User: The target is a polyketide cyclase from Rhodobacterales, possibly a single domain of it: MRNMKPLTTLLASGALMMTAATAALANDAVQTIREFYAVADARPMDAKAVRSYFADAFIDHDGHHNGSHADAVAGVYGALADGAPDSRHDLAMVLPSGEDKAIVYWRYKGTNTNNLFGMPSTDPARAFDIAGIEIFTVQDGKITEMRHVEEIAKLVETLTGEQ

The starting design is an 85-residue minibinder: MEDIRELISMLKKAGDDDILRDLIEILEKALKSAESGDDEISEEEREEFSRYLTSNFPDIMASLGKIGDEEIQEVFFRVYKRYAR

Co-folded model of the target and the binder:
């Protein structure tokens, strides 16, 4: 059993390293983002709660906002809730990235029952299912930065295209 | 290009909102590109214009919704569908 010490030490070190690495890769950002989407998808939506997830100095790197980025981006979730009350984000993946980021891949699904983004609702209401990828930076339980792409062109064609 | 000119004209009458001003600037940039390229937007400018309209679609529509003018929204949809596909 003397030669088992290096193997035993390696296995124990390997287990500790895997545990430590897993703990280091698990960050509060993933939990914050899962909680955020649960709040954003709640009906009725609590607009103050949604807004509270965004830091006042929040920056949307892929948006063009002349005023508060936080107010503008949080406001989009209100528009989603108003236009498509049955809508929700199906979080297919939520992955940690470094110490303070979460990468989410979601499917955003619902029906246009109330003129979503000013796109006239129809009878029957049109269903949509679009993908999005978002990269959030989270500090002290607040979203401070976002980069993102969504299938907006598909959404517009689905909801306004010819039948 | 007529739809873009029409939209610019309508946005200028609608007010002095900062979002509308930025949208007007992007629309005017697309028109300048078309004037230089035989009434066609260059491929590079079309891609930039398309990315701008698509990435900012929710915020633009929120701003247009504050105005509440359905005709402006309809003209914007025509521009979007023609150029941002």

What does the site look like?

Expert: It includes a target loop running from Asp60 to Gly67, helical residues around Val76 and Val156, and a loop bearing Phe117, Gly118 and Met119. The starting binder has no reliable placement on the target. All structures and binding effects here are model predictions, and experiments could show something different.

User: What does Phe57→Leu do in the binder's third helix?

Expert: This variant is predicted to bind worse. Leucine keeps the position hydrophobic but gives up the aromatic ring. Neither version docks convincingly, so contacts cannot explain the drop, and the starting design remains the baseline.

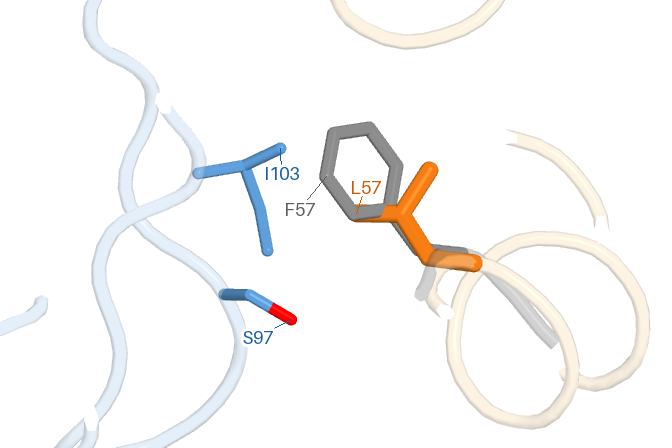
Phe57→Leu near target Ser97 and Ile103, with the old binder laid onto the new pose; the old side chain is gray, the new one orange and target residues blue. In every panel, a dashed line is a polar contact in that particular model; the text follows the consensus of the predictions, so the two can differ.

User: What about Asp22→Asn, Pro58→Ile and Lys81→Met together?

Expert: Predicted affinity is lower. The substitutions remove charges from the second and fourth helices and a rigid proline from the third. Placement stays uncertain, and no single change can be blamed.

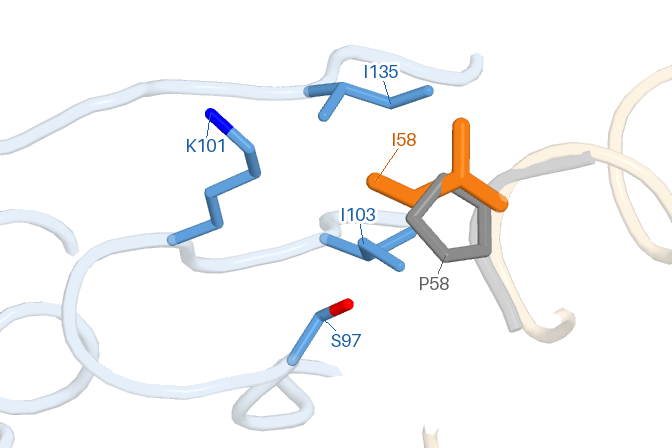
Pro58→Ile near target Ser97, Lys101, Ile103 and Ile135, with the old binder laid onto the new pose.

User: And Ser55→Arg?

Expert: Predicted binding is about the same. A long, positive side chain in the third helix leaves the binder without a settled position, so the baseline keeps serine.

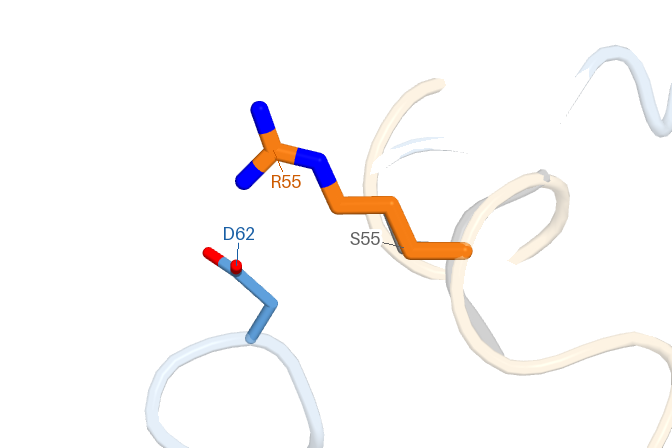
Ser55→Arg with target Asp62.

User: How does Ala62→Val fare?

Expert: It is predicted to bind far better and becomes the baseline. The binder now has a well-defined pose, with Val62, in its third helix, resting against target Gly75, Val76 and Phe117. Valine's extra methyl groups probably fill out this nonpolar patch enough to seat the helix.

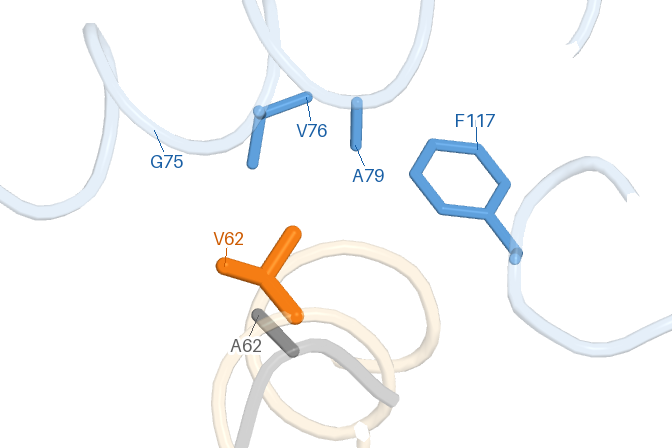
Ala62→Val with target Gly75, Val76, Ala79 and Phe117.

User: With Val62 in place, what does Asp22→Ser do?

Expert: The result is expected to be a much weaker binder. Asp22, in the binder's second helix, hydrogen-bonds to both the backbone and side chain of target Asn66. Serine only grazes His64 and Asn66, probably because it is too short. Binder Asp18 and Val62 also lose touch with target Gly67 and Gly75, respectively.

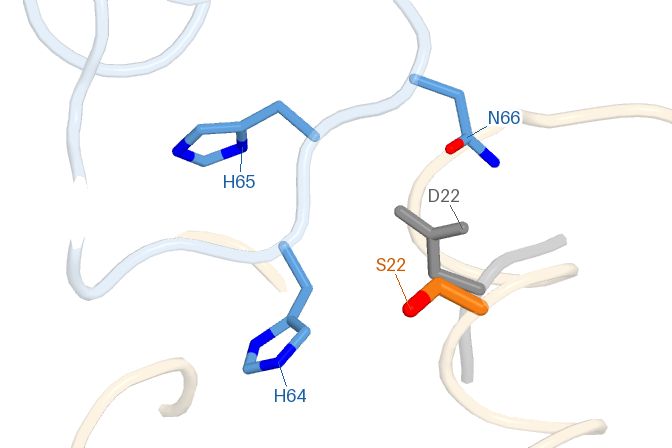
Asp22→Ser with target His64, His65 and Asn66.

User: Suppose Tyr52→Arg, Phe57→Leu and Val62→Leu are combined?

Expert: Predicted affinity falls sharply, and the pose becomes unreliable. In the baseline's third helix, Tyr52 just brushes target His64, Phe57 nestles among target Phe117, Met119, Ile152 and Val156, and Val62 covers its nonpolar patch. Reshaping both hydrophobic residues may spoil the fit, though the individual effects cannot be separated.

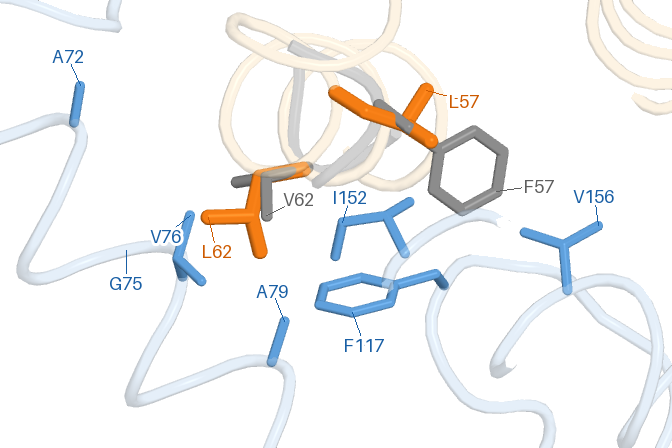
Phe57→Leu and Val62→Leu with target Val76, Phe117, Ile152 and Val156, the variant laid onto the earlier design's pose.

User: What happens with Lys81→Glu?

Expert: This variant is predicted to bind far worse and no longer docks convincingly. Lys81, in the binder's fourth helix, hydrogen-bonds to target Thr160. Glutamate cannot donate a hydrogen bond as lysine does, and its negative charge may be unwelcome near target Glu157.

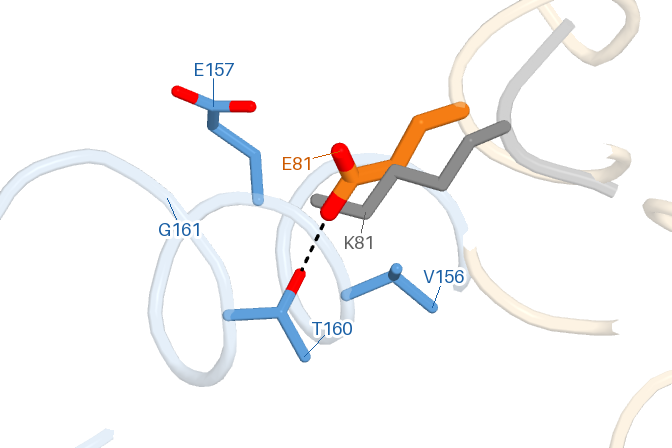
Lys81→Glu with target Val156, Glu157, Thr160 and Gly161.

User: And Met61→Trp in the third helix?

Expert: A weaker binder is expected. Met61 lies against target Phe117, whereas the tryptophan variant adopts a different pose, with Trp61 hydrogen-bonding to target Ser97 and touching Ile103 and Ile135. The large ring may fit the original arrangement poorly, and the variant is not kept.

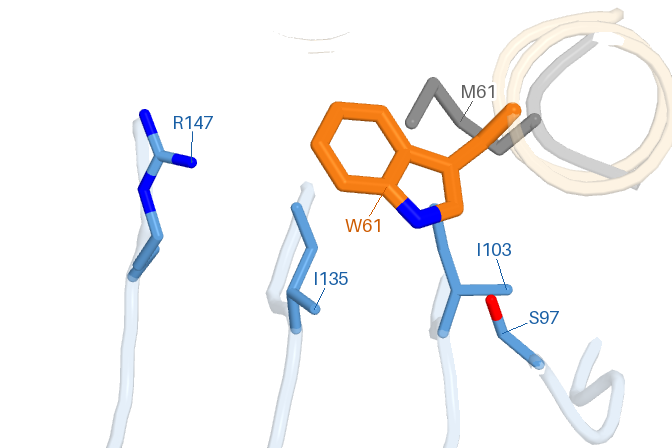
Met61→Trp with target Ser97, Ile103, Ile135 and Arg147, the old binder laid onto the new pose.

User: What about Asp22→Asn on its own?

Expert: Predicted affinity is much lower. Binder Asn22 loses the hydrogen bonds to target Asn66 and only skims His64. Binder Asp18, Pro58 and Val62 lose contacts too. Since asparagine is about the size of aspartate, this position seems to need the charged carboxylate as well as sufficient reach.

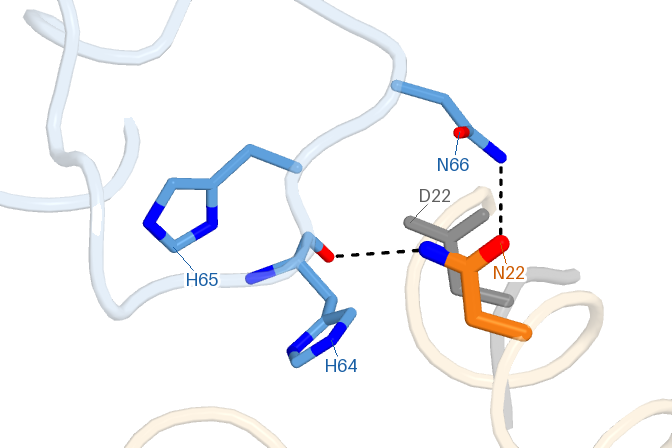
Asp22→Asn with target His64, His65 and Asn66.

User: How does Asp18→Glu do?

Expert: It is predicted to bind much worse. Asp18, in the binder's second helix, touches target Asn66 and Gly67 and hydrogen-bonds to the Gly67 backbone. Glutamate keeps only the Asn66 contact. Binder Asp22 also loses its bonds to Asn66, and Pro58 leaves target Val76, although Thr54 and Lys81 gain contacts. The charge is unchanged, so the extra length probably disturbs the fit along this loop.

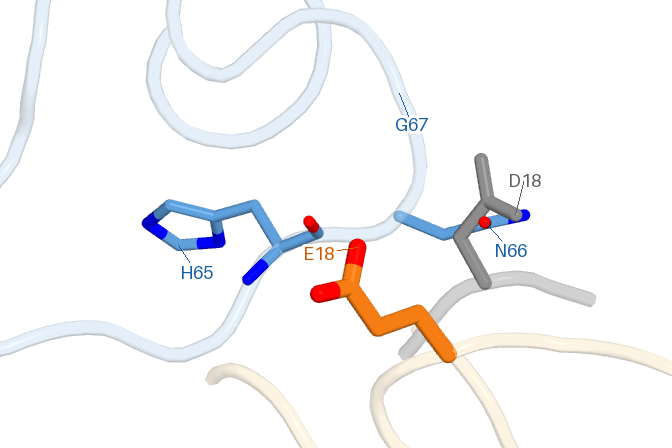
Asp18→Glu with target His65, Asn66 and Gly67.

User: And Met61→Ile?

Expert: Predicted binding is far worse. The baseline's Met61 leans on target Phe117, but with isoleucine the binder cannot be reliably placed. Both residues are hydrophobic, so shape is the likelier cause: isoleucine branches next to the backbone, while methionine is slim and flexible.

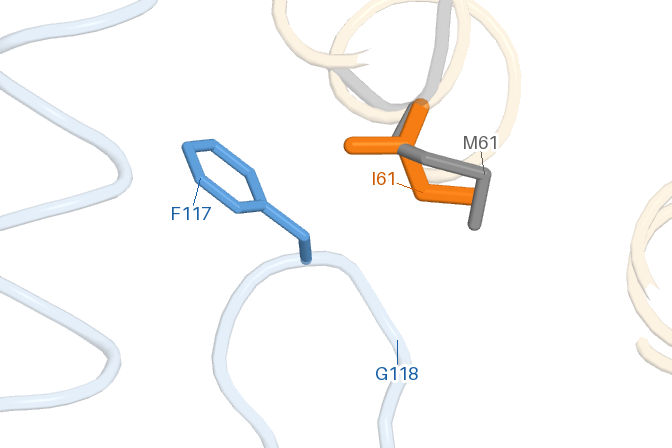
Met61→Ile with target Phe117 and Gly118, the variant laid onto the earlier design's pose.

User: What does Asp59→Tyr do?

Expert: This is expected to be a much stronger binder, and it becomes the baseline. Asp59, in the binder's third helix, touches target His64 but sits near the like charge of target Asp60. Tyrosine hydrogen-bonds to Asp60 and lies against target Ala72, Val73 and Val76. Replacing repulsion with a hydrogen bond and nonpolar contact plausibly explains the gain, even though binder Pro58 loses contact with target Ile152.

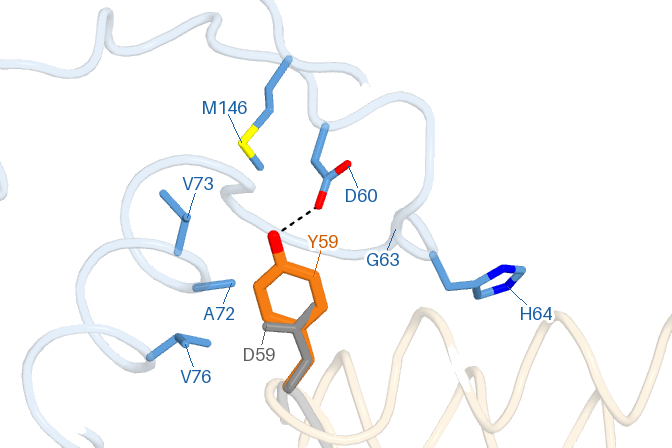
Asp59→Tyr with target Asp60, His64, Ala72, Val73 and Val76.

User: How about Asp18→Gly, Pro58→Val and Met61→Ile on that baseline?

Expert: Predicted affinity drops steeply. Binder Gly18 loses target Gly67 and hardly reaches Asn66. Val58 retains proline's contacts with target Val76 and Phe117, and Ile61 still meets Phe117, which binder Val62 now touches too. However, binder Phe57 separates from target Phe117 and Met119, and Phe77 from Gly118. Ile61 is a suspect given its earlier result, but the other substitutions may contribute.

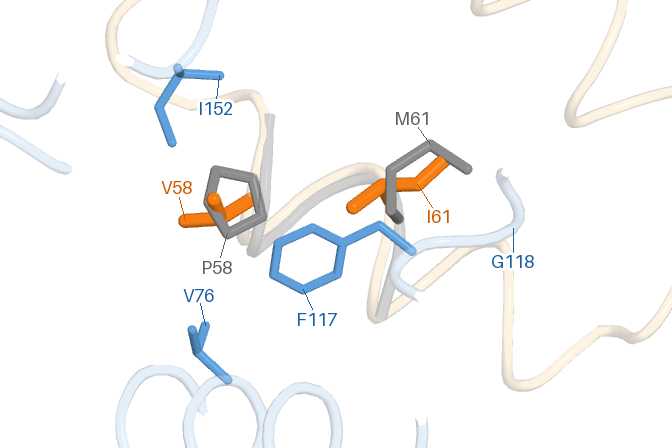
Pro58→Val and Met61→Ile with target Val76, Phe117, Gly118 and Ile152.

User: And Met61→Ala?

Expert: Predicted affinity is essentially unchanged, and the baseline stays as it is. Alanine still touches target Phe117, suggesting that methionine's length adds little. Together with the tryptophan and isoleucine results, this points to a spot that accepts small or flexible side chains more readily than bulky or branched ones.

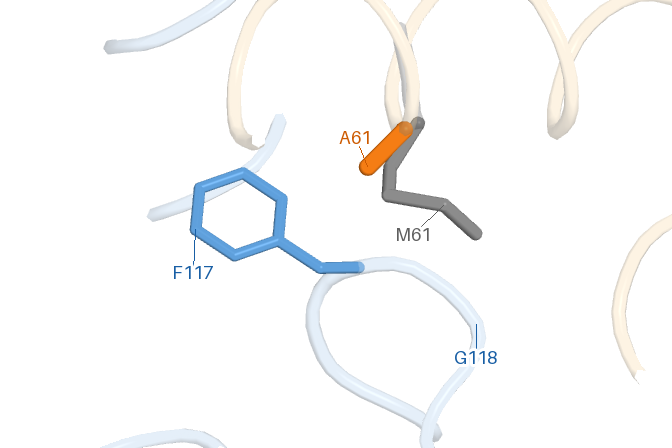
Met61→Ala with target Phe117 and Gly118.

User: What comes of combining Thr54→Asn, Met61→Ala and Gln73→Tyr?

Expert: The variant is predicted to bind better, and all three substitutions enter the baseline. In the binder's fourth helix, Gln73 only grazes target Gly118, while Tyr73 settles against Phe117 and Gly118. Binder Asn54, in the third helix, brushes target Ala153 as well as Ile152, and Ala61 keeps its Phe117 contact.

Elsewhere, binder Tyr80 gains contact with target Ile152 and a hydrogen bond to the Ala153 backbone. Binder Ser55 meets target Asp62, while binder Val62 leaves Gly75. The new aromatic contact is a plausible contributor, but no variant tests Tyr73 alone.

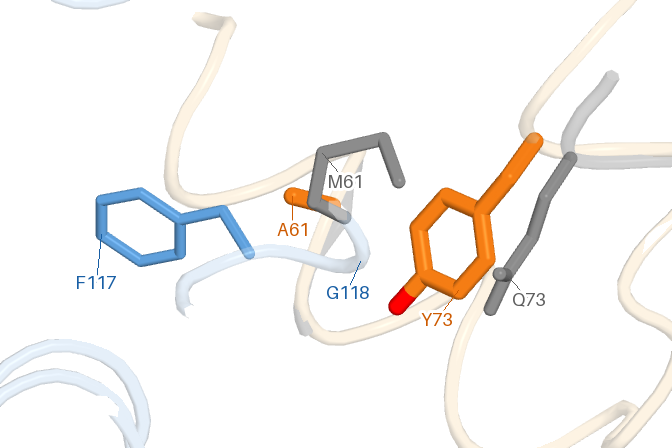
Met61→Ala and Gln73→Tyr with target Phe117 and Gly118.

User: What about Phe57→Trp?

Expert: It is expected to be a far weaker binder. Tryptophan touches the same target residues as phenylalanine: Phe117, Met119, Ile152 and Val156. Yet binder Ser55 and Tyr80 lose their newly gained contacts, so the larger ring may nudge its neighbours out of position. Leucine is also predicted to bind worse here, which suggests a preference for phenylalanine's size and shape.

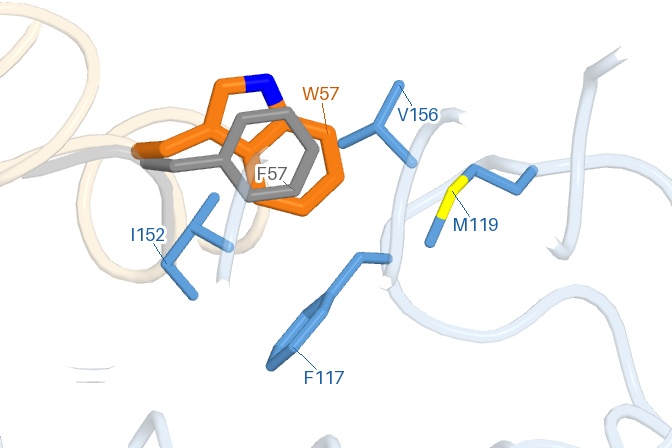
Phe57→Trp with target Phe117, Met119, Ile152 and Val156.

User: How do Ser55→Lys, Ala61→Phe and Tyr73→Asp fare together?

Expert: Predicted affinity is far lower. Binder Lys55 adds a salt bridge to target Asp62 and a hydrogen bond to the His148 backbone, and Phe61 reaches target Gly118 as well as Phe117. But binder Asp73 makes no lasting contact, and Tyr80 loses its hold on target Ile152 and Ala153. Losing the ring at position 73 or crowding position 61 could outweigh the new polar bonds, though this variant cannot distinguish the causes.

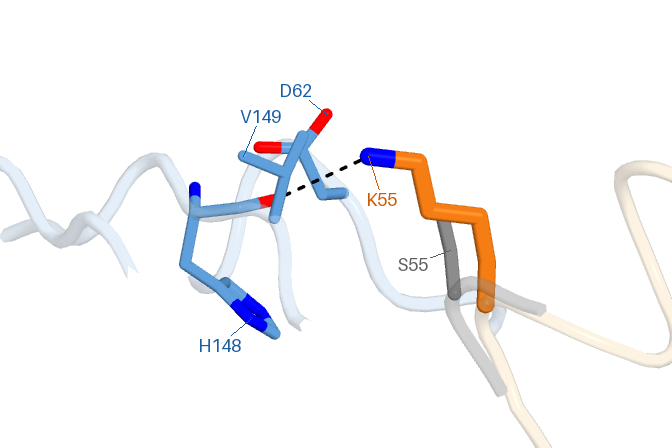
Ser55→Lys with target Asp62, His148 and Val149.

User: And Arg85→Lys?

Expert: Predicted binding hardly changes, so the baseline keeps arginine. At the binder's C-terminal tip, Arg85 forms a salt bridge with target Glu157, while lysine finds no steady partner. Binder Val62 regains target Gly75, and binder Asp18 and Asp22 loosen their hold on Asn66. The terminal salt bridge appears to contribute little, perhaps because it is exposed to water.

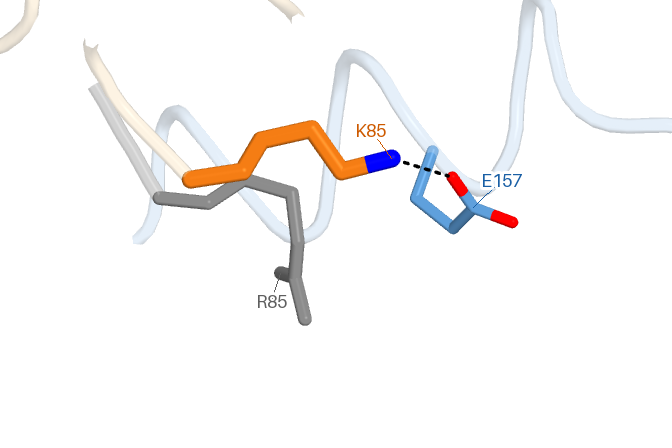
Arg85→Lys with target Glu157.

User: Which design is best overall, and what does this target want from a binder?

Expert: The best design carries Thr54→Asn, Asp59→Tyr, Met61→Ala, Ala62→Val and Gln73→Tyr. It has a well-defined modelled interface and is predicted to bind far better than the start: MEDIRELISMLKKAGDDDILRDLIEILEKALKSAESGDDEISEEEREEFSRYLNSNFPYIAVSLGKIGDEEIYEVFFRVYKRYAR

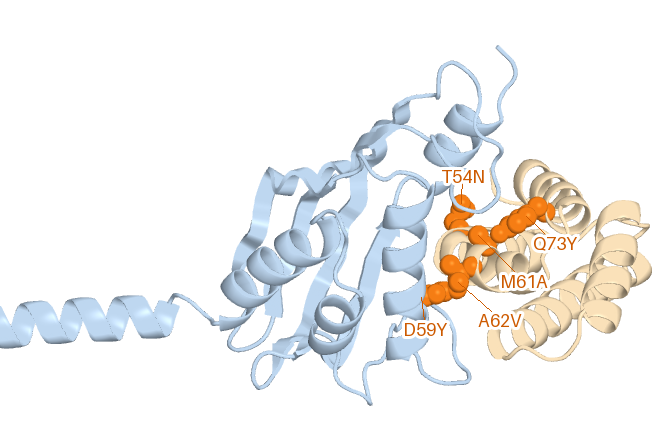
The whole final complex, with the target pale blue, the binder pale orange and the side chains that differ from the start as orange spheres.

The predictions favor a closely fitted hydrophobic centre on the binder's third helix. That means phenylalanine at 57 among target Phe117, Met119, Ile152 and Val156, valine at 62 against target Val76, and a small or flexible residue at 61. Tyrosine at 59 suits a spot where it can both cover nonpolar residues and hydrogen-bond to target Asp60. Binder Pro58, Tyr73, Phe77 and Tyr80 extend the interface, although their individual contributions are untested.

Around that centre, the predictions favor aspartates at binder positions 18 and 22, beside target Asn66, and lysine at 81, reaching target Thr160. They disfavor negative charge at 59 or 81, tryptophan or isoleucine at 61, leucine or tryptophan at 57, a longer acid at 18, and serine or asparagine at 22. An added salt bridge or larger ring does not ensure higher predicted affinity, especially when neighbouring contacts are lost.